The target is a recombinase from Achromobacter, or possibly one domain of it, and the starting design is a 72-residue minibinder with two helices. How it sits on the target is uncertain, since it has no well-defined binding position. Every structure and outcome here is a computed prediction, and none rests on measurement.

Target sequence: MKGKPRTAVERRFHDLLCSVVGCAACRFGHSVVTHHVSVHHMRGRTRPGVQFFVLPLCAGHHQKGTGASWMKSVHEDKAEFVTRYGTQEHLLRLCVMFVLARGHNVPDAALCAAGIDPQVAAAALAMRQEGEGGAS

Starting design: MTKKERRKYLKFRLKQSQEFIKFTIRMLKGLDRMKKRDGKLTKQRAEVLETVELLYVAQKRNVKKFKKELAK

Structure prediction before any mutation:
């Protein structure tokens, strides 16, 4: 049972990352927003649960030889990428926290992949909802 | 984009960053309460704390940038 299509939950999580965060390296590493991104799989594509171990990255940060020289691509030089932007796990945590901060829920599997305590995430969502004034 | 449209966009971005800062402050306070309650943070919560601090700093920088742009 290999190469299964993404579930609706997985697809929606990927879409949230791409539309809300954009390129994680651009946003958190360079303070630049771009939504011209693709999904990078941190754990390959064949292992169970891999669709939640993902980063949204622009071509320059994702693929070999596509970015400016000051961009560190994860596929070109992973060690330099980690030095400049932090570990992939750190960036995933930033992405999920950013999505939560923008008022979006994420599946529990994404919280687990990001290393975020569900109690912490629930508190963040409750505080965001109170700040928006809530529907009656 | 007209000057009026750009100012409206910048005000929107500024407000988003300010609300994000309020969220990160609430998270920092919550993590501090957990630390005081438990005597320490778990490794998982300590990693979340580091992430929230980085997000706070990034959003403070954005607020400064957007205010500077709006002052032009």
């Amino acid at each position: 049972m290999k190469g299964k299509p993404r579930t609706a939950v997985e697809r929606r999580f990927h879409d949230l990352l791409c539309s809300v965060v954009g390129c994680a390296a651009c946003r958190f590493g360079h303070s630049v927003v771009t939504h011209h991104v693709s999904v990078h799989h941190m754990r390959g594509r064949t292992r169970p649960g891999v669709q939640f171990f993902v980063l949204p990255l622009c071509a320059g940060h994702h693929q070999k030889g596509t970015g400016a020289s000051w961009m560190k691509s994860v596929h070109e030089d992973k060690a330099e990428f980690v030095t400049r932007y932090g570990t992939q796990e750190h960036l995933l945590r930033l992405c999920v926290m950013f999505v939560l901060a923008r008022g979006h829920n994420v599946p529990d599997a994404a919280l687990c992949a990001a290393g975020i305590d569900p109690q912490v995430a629930a508190a963040a969502l409750a505080m965001r909802q109170e700040g928006e004034g809530g529907a009656s | 984009m007209t000057k009026k449209e750009r100012r409206k966009y910048l005000k929107f971005r500024l407000k988003q960053s300010q609300e994000f800062i309020k969220f990160t402050i609430r998270m920092l306070k919550g993590l501090d309460r957990m630390k005081k309650r438990d005597g320490k943070l778990t490794k998982q919560r300590a990693e979340v704390l580091e992430t929230v601090e980085l997000l706070y700093v990034a959003q403070k920088r954005n607020v400064k940038k957007f205010k500077k742009e709006l002052a032009k």

Mutations always refer to the binder, and each variant is built from the best design so far and compared with it.

## Variant 1

Phe23Ile in helix 1 and Val48Lys in helix 2 are predicted to weaken the association with the target. One trades an aromatic ring for a branched chain, and the other makes a nonpolar site positive. Neither design has a reliable pose, so contacts cannot explain the loss.

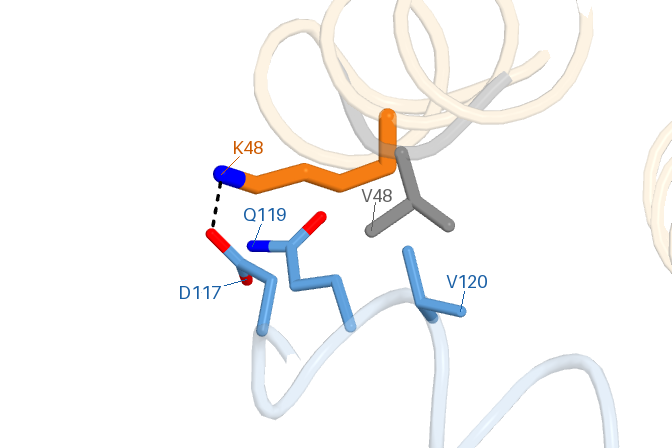
Val48Lys with target Asp117, Gln119 and Val120, the old binder laid onto the new pose (old side chain gray, new one orange, target residues blue). In every panel, a dashed line is a polar contact in that particular model; only those that persist from model to model count as bonds in the text.

## Variant 2

After Phe23Tyr and Thr51Glu, predicted binding is weaker. The pair adds a hydroxyl to helix 1 and a negative charge to helix 2, and the binder's placement stays uncertain.

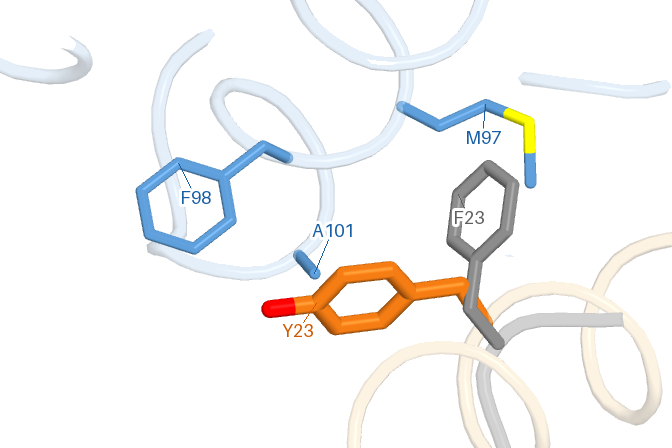
Phe23Tyr with target Met97, Phe98 and Ala101, the old binder laid onto the new pose.

## Variant 3

With Arg45Tyr, modelled binding goes down. Here helix 2 gives up a flexible, positive side chain for a neutral ring. This suggests that arginine suits the position better, though there is no dependable pose to show why.

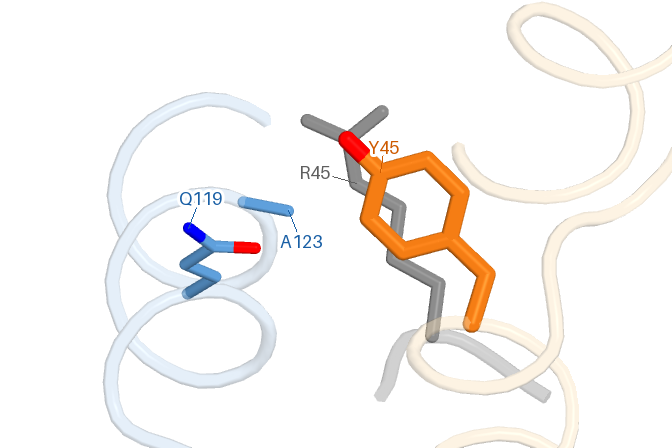
Arg45Tyr with target Gln119 and Ala123, the old binder laid onto the new pose.

## Variant 4

Phe23Tyr together with Val48Gly weakens the computed association. Glycine removes a nonpolar side chain and tends to destabilize helices, but with the pose unresolved, neither mutation can be singled out.

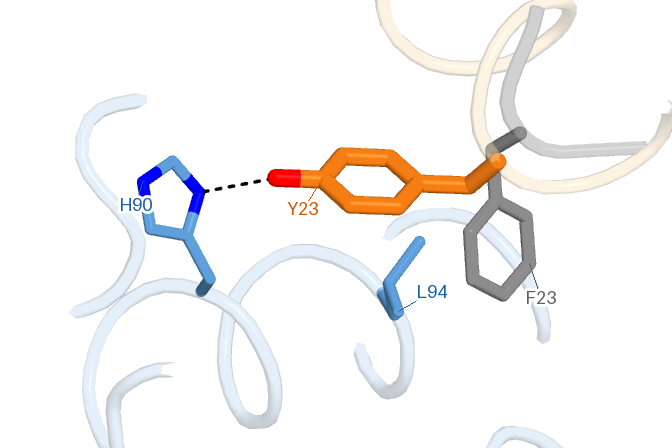
Phe23Tyr with target His90 and Leu94, the old binder laid onto the new pose.

## Variant 5

Binding after Gln44Tyr is expected to be weaker. Replacing this helix 2 amide with a bulky aromatic group leaves the binder without a definite site.

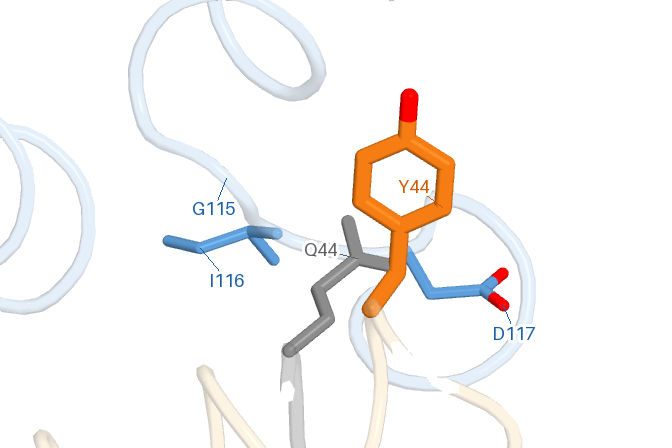
Gln44Tyr with target Gly115, Ile116 and Asp117.

## Variant 6

With Arg45Tyr and Thr51Asp, predicted binding falls. Both make helix 2 more negative, and aspartate is a poor helix former. Again there are no trustworthy contacts to interpret.

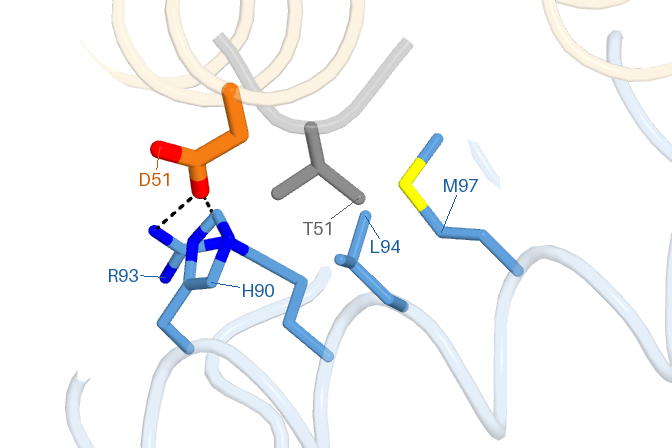
Thr51Asp with target His90, Arg93, Leu94 and Met97.

## Variant 7

Met27Phe and Arg45Lys are predicted to weaken the association. The first stiffens a nonpolar side chain in helix 1, while the second keeps the charge but loses the guanidinium group. The pose remains unsettled, and the starting design stands.

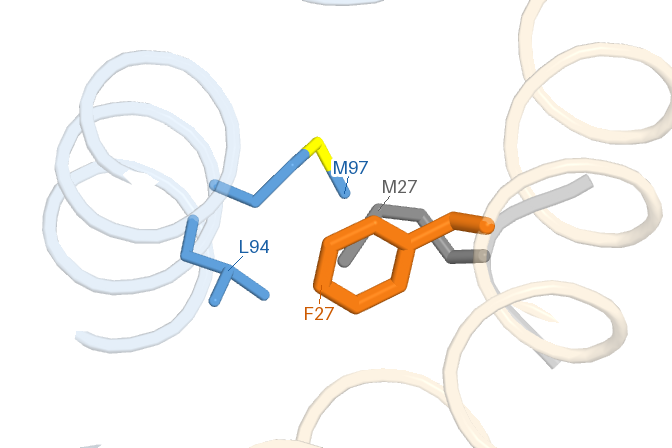
Met27Phe with target Leu94 and Met97, the old binder laid onto the new pose.

## Variant 8

After Gln16Glu, predicted binding is far stronger. The binder now takes up a well-defined position, in which Glu16 on helix 1 forms salt bridges with target Arg27 and Arg102 and rests against target Phe98.

Glutamate is nearly the same shape as glutamine, so the likely explanation is that its negative charge helps this strongly basic binder settle beside the arginines. The mutation is carried forward.

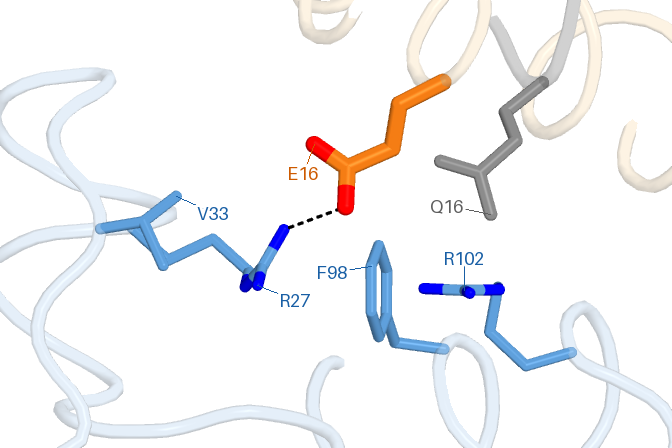
Gln16Glu with target Arg27, Val33, Phe98 and Arg102.

## Variant 9

With Tyr9Phe and Leu31Lys, both in helix 1, modelled binding drops sharply. The pose becomes unreliable again. Tyr9 only grazed the target loop from Ser31 to Val33, whereas Leu31 lay against target Val120. Putting a charge at that nonpolar contact is a plausible cause, although the mutations are not separated.

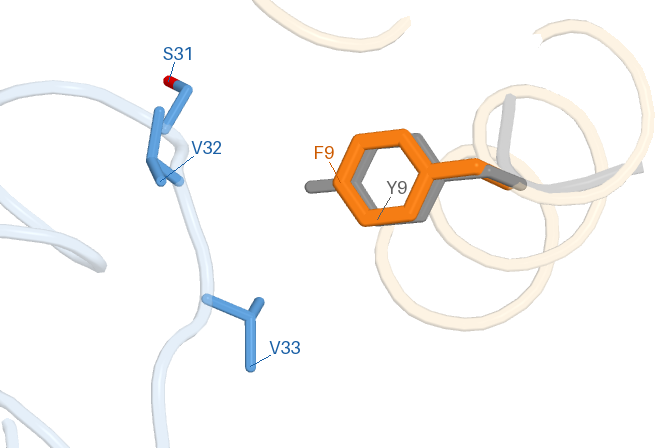
Tyr9Phe with target Ser31, Val32 and Val33, the variant laid onto the earlier design's pose.

## Variant 10

Arg13Asn and Arg45His greatly weaken the predicted association. Arg13 hydrogen-bonded to the backbone of target Ser31 and touched target Val33. Arg45 formed a salt bridge with target Asp117, hydrogen-bonded to target Gln119 and lay against target Val120. Both replacements are shorter and largely uncharged, so they probably cannot sustain these contacts, and the defined pose is lost.

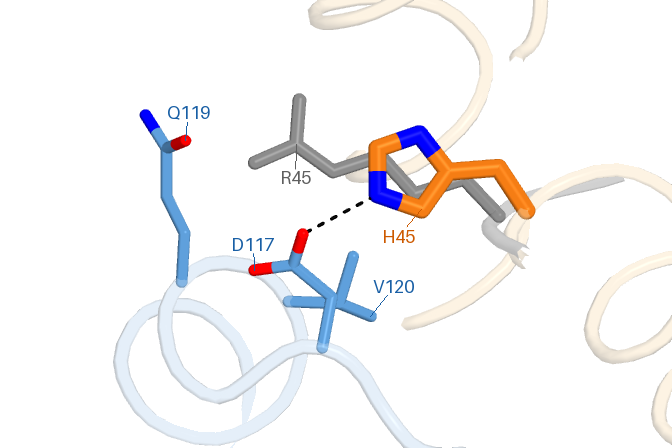
Arg45His with target Asp117, Gln119 and Val120.

## Variant 11

Binding after Phe20Ser and Gly30Val is predicted to be stronger. Phe20 lay against target Met97, Phe98 and Ala101, while the small serine only brushes target Phe98, Ala101 and Arg102. Further along helix 1, Gly30 scarcely reached target Met127, but valine fits against target Val120, Ala123, Ala124 and Met127.

Elsewhere, binder Glu16 now leans on target Arg102, and binder Glu19 gains a salt bridge to it. Valine may fill a nonpolar gap while serine makes room near the arginine, but their shares are unknown. Both are kept.

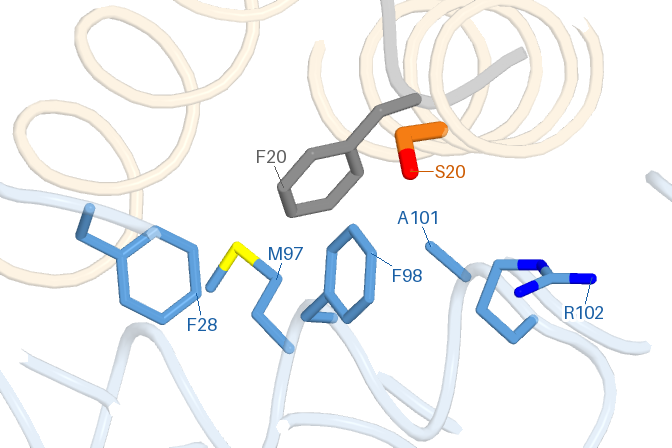
Phe20Ser with target Phe28, Met97, Phe98, Ala101 and Arg102.

## Variant 12

With Glu19Val and Arg45Trp, computed binding goes down steeply. The binder no longer holds a clear position. Neither replacement can form the salt bridge of its predecessor, Glu19 with target Arg102 or Arg45 with target Asp117, and tryptophan may also be too bulky. Either change could be responsible.

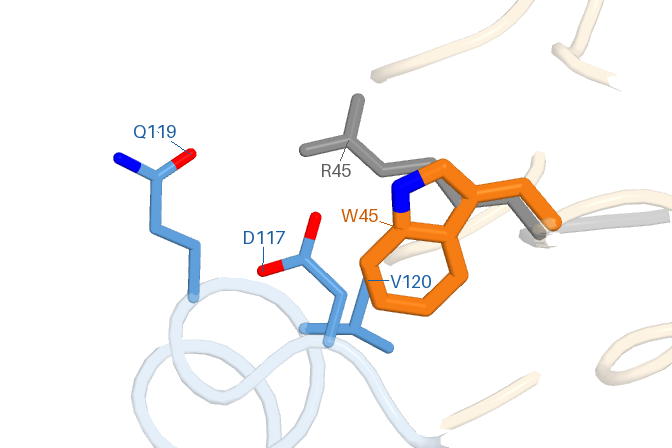
Arg45Trp with target Asp117, Gln119 and Val120, the variant laid onto the earlier design's pose.

## Variant 13

Lys29Arg and Val30Ser are predicted to weaken the association. Lys29 rested on target Met127, but arginine finds no lasting partner. Serine only skims target Ala123 and Met127, giving up valine's broader packing, and binder Met27 loses touch with target Val120. The result fits a preference for nonpolar bulk at position 30, without isolating it.

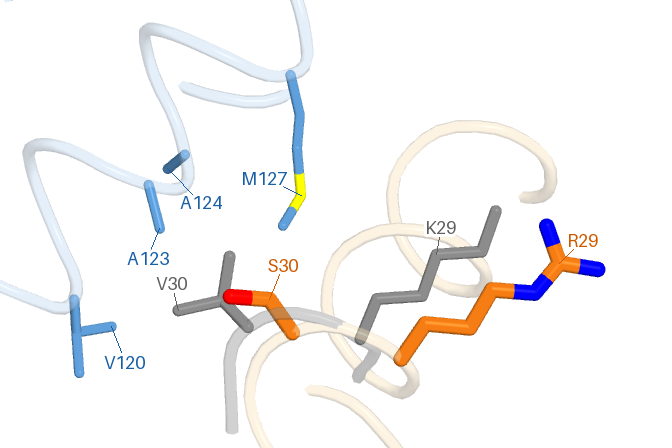
Val30Ser and Lys29Arg with target Val120, Ala123, Ala124 and Met127.

## Variant 14

After Phe23Ile and Gln59Glu, modelled binding is stronger. Isoleucine keeps the ring's contacts with target Ala101 and Ala124 but drops those with target Met97 and Leu100. On helix 2, Gln59 only grazed target Phe98, whereas Glu59 forms a salt bridge with target Arg102.

Binder Ser20 now hydrogen-bonds to target Arg102 and the backbone of target Ala101, while the bridges from Glu16 to target Arg27 and from Glu19 to target Arg102 disappear. The smaller side chain and new charge may together seat the helices better. Phe23Ile also appeared in variant 1, with a different partner and the opposite outcome, so it cannot be judged apart from its context. Both mutations are carried forward.

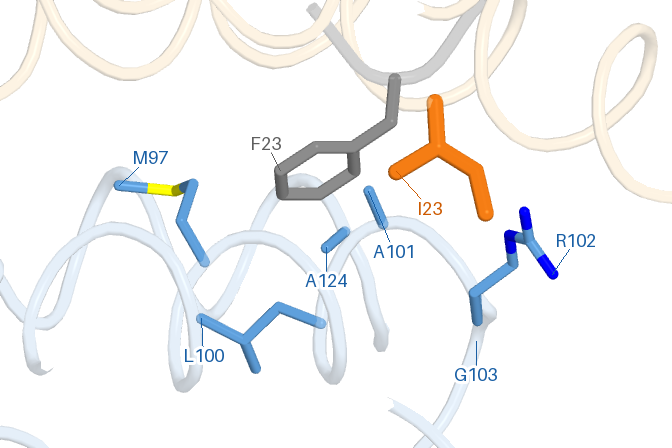
Phe23Ile with target Met97, Leu100, Ala101, Arg102, Gly103 and Ala124.

## Variant 15

With Thr24Ile and Ala58Phe, predicted binding goes up. Thr24 hardly met target Ala101, and isoleucine packs against it. Ala58 had no consistent partner, but phenylalanine extends from helix 2 to target Arg27 and Phe28. The added nonpolar contact probably outweighs binder Met27 slipping off target Leu100. Both mutations are kept.

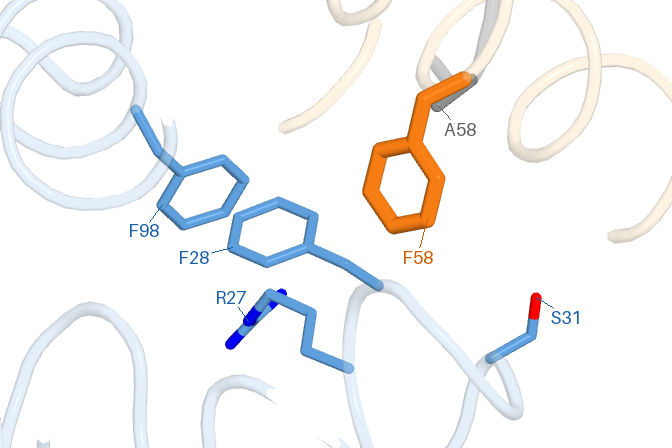
Ala58Phe with target Arg27, Phe28, Ser31 and Phe98.

## Variant 16

Glu16Leu and Leu31Val leave the predicted association about the same. Leu16 still lies against target Arg102 but cannot form a salt bridge. Val31 pulls back from target Val120, which binder Val30 now contacts instead. The charge at position 16 thus seems less important by this stage, perhaps because Glu59 also pairs with that arginine. Neither mutation is kept.

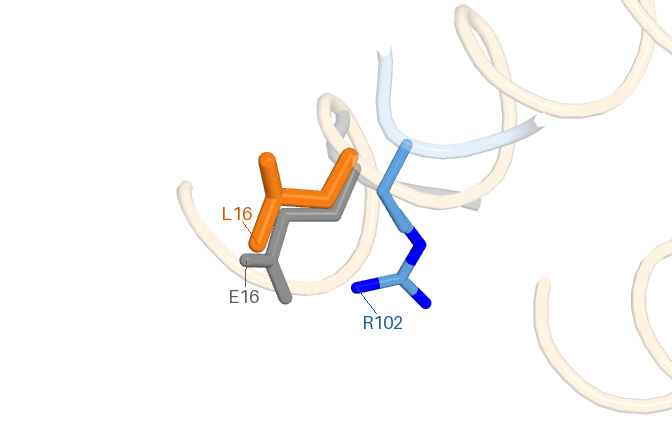
Glu16Leu with target Arg102.

## Variant 17

Binding after Ile24Met is expected to be about the same. Methionine covers target Ala101 as isoleucine did, suggesting that either nonpolar shape serves. Binder Met27 regains target Leu100, while Glu16 loses its salt bridge to target Arg102. The mutation is not kept.

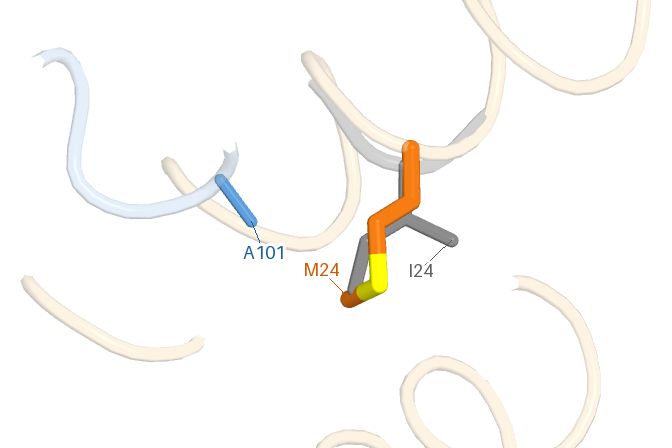
Ile24Met with target Ala101.

## What the target wants

The best design overall is variant 15, which carries Gln16Glu, Phe20Ser, Phe23Ile, Thr24Ile, Gly30Val, Ala58Phe and Gln59Glu. It has a well-defined interface and is predicted to bind far better than the starting design.

Final design: MTKKERRKYLKFRLKESQESIKIIIRMLKVLDRMKKRDGKLTKQRAEVLETVELLYVFEKRNVKKFKKELAK

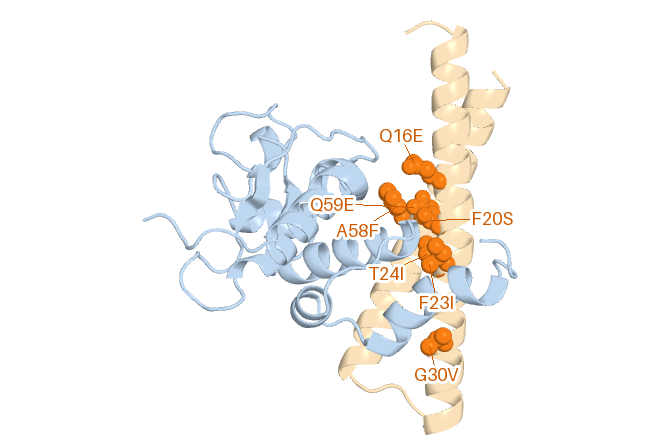
The whole final complex, with the target pale blue, the binder pale orange and the side chains that differ from the start as orange spheres.

The predictions favor a nonpolar center built from both binder helices. On helix 1, Ile23, Ile24, Met27, Val30 and Leu31 cover the patch formed by target Met97, Ala101, Val120, Ala123 and Ala124. On helix 2, Val48, Thr51, Val52 and Leu55 gather around target Met97, with Leu55 also reaching target Phe28, Leu94 and Phe98. Beside it, the ring of binder Phe58 meets target Arg27 and Phe28.

Around this center, they favor complementary polar groups. Target Arg102 is met by acids at binder positions 16 and 59 and a small hydrogen-bonding serine at 20, while target Asp117 pairs with binder Arg45. Binder Arg13 ends up near the like charge of target Arg27, so not every pairing is ideal.

The predictions argue against replacing Arg45, shrinking Val30 to a polar residue, or placing charges at binder positions 31, 48 and 51. Most of these changes come paired with another mutation, and some precede any reliable pose, so they are cautions rather than firm rules.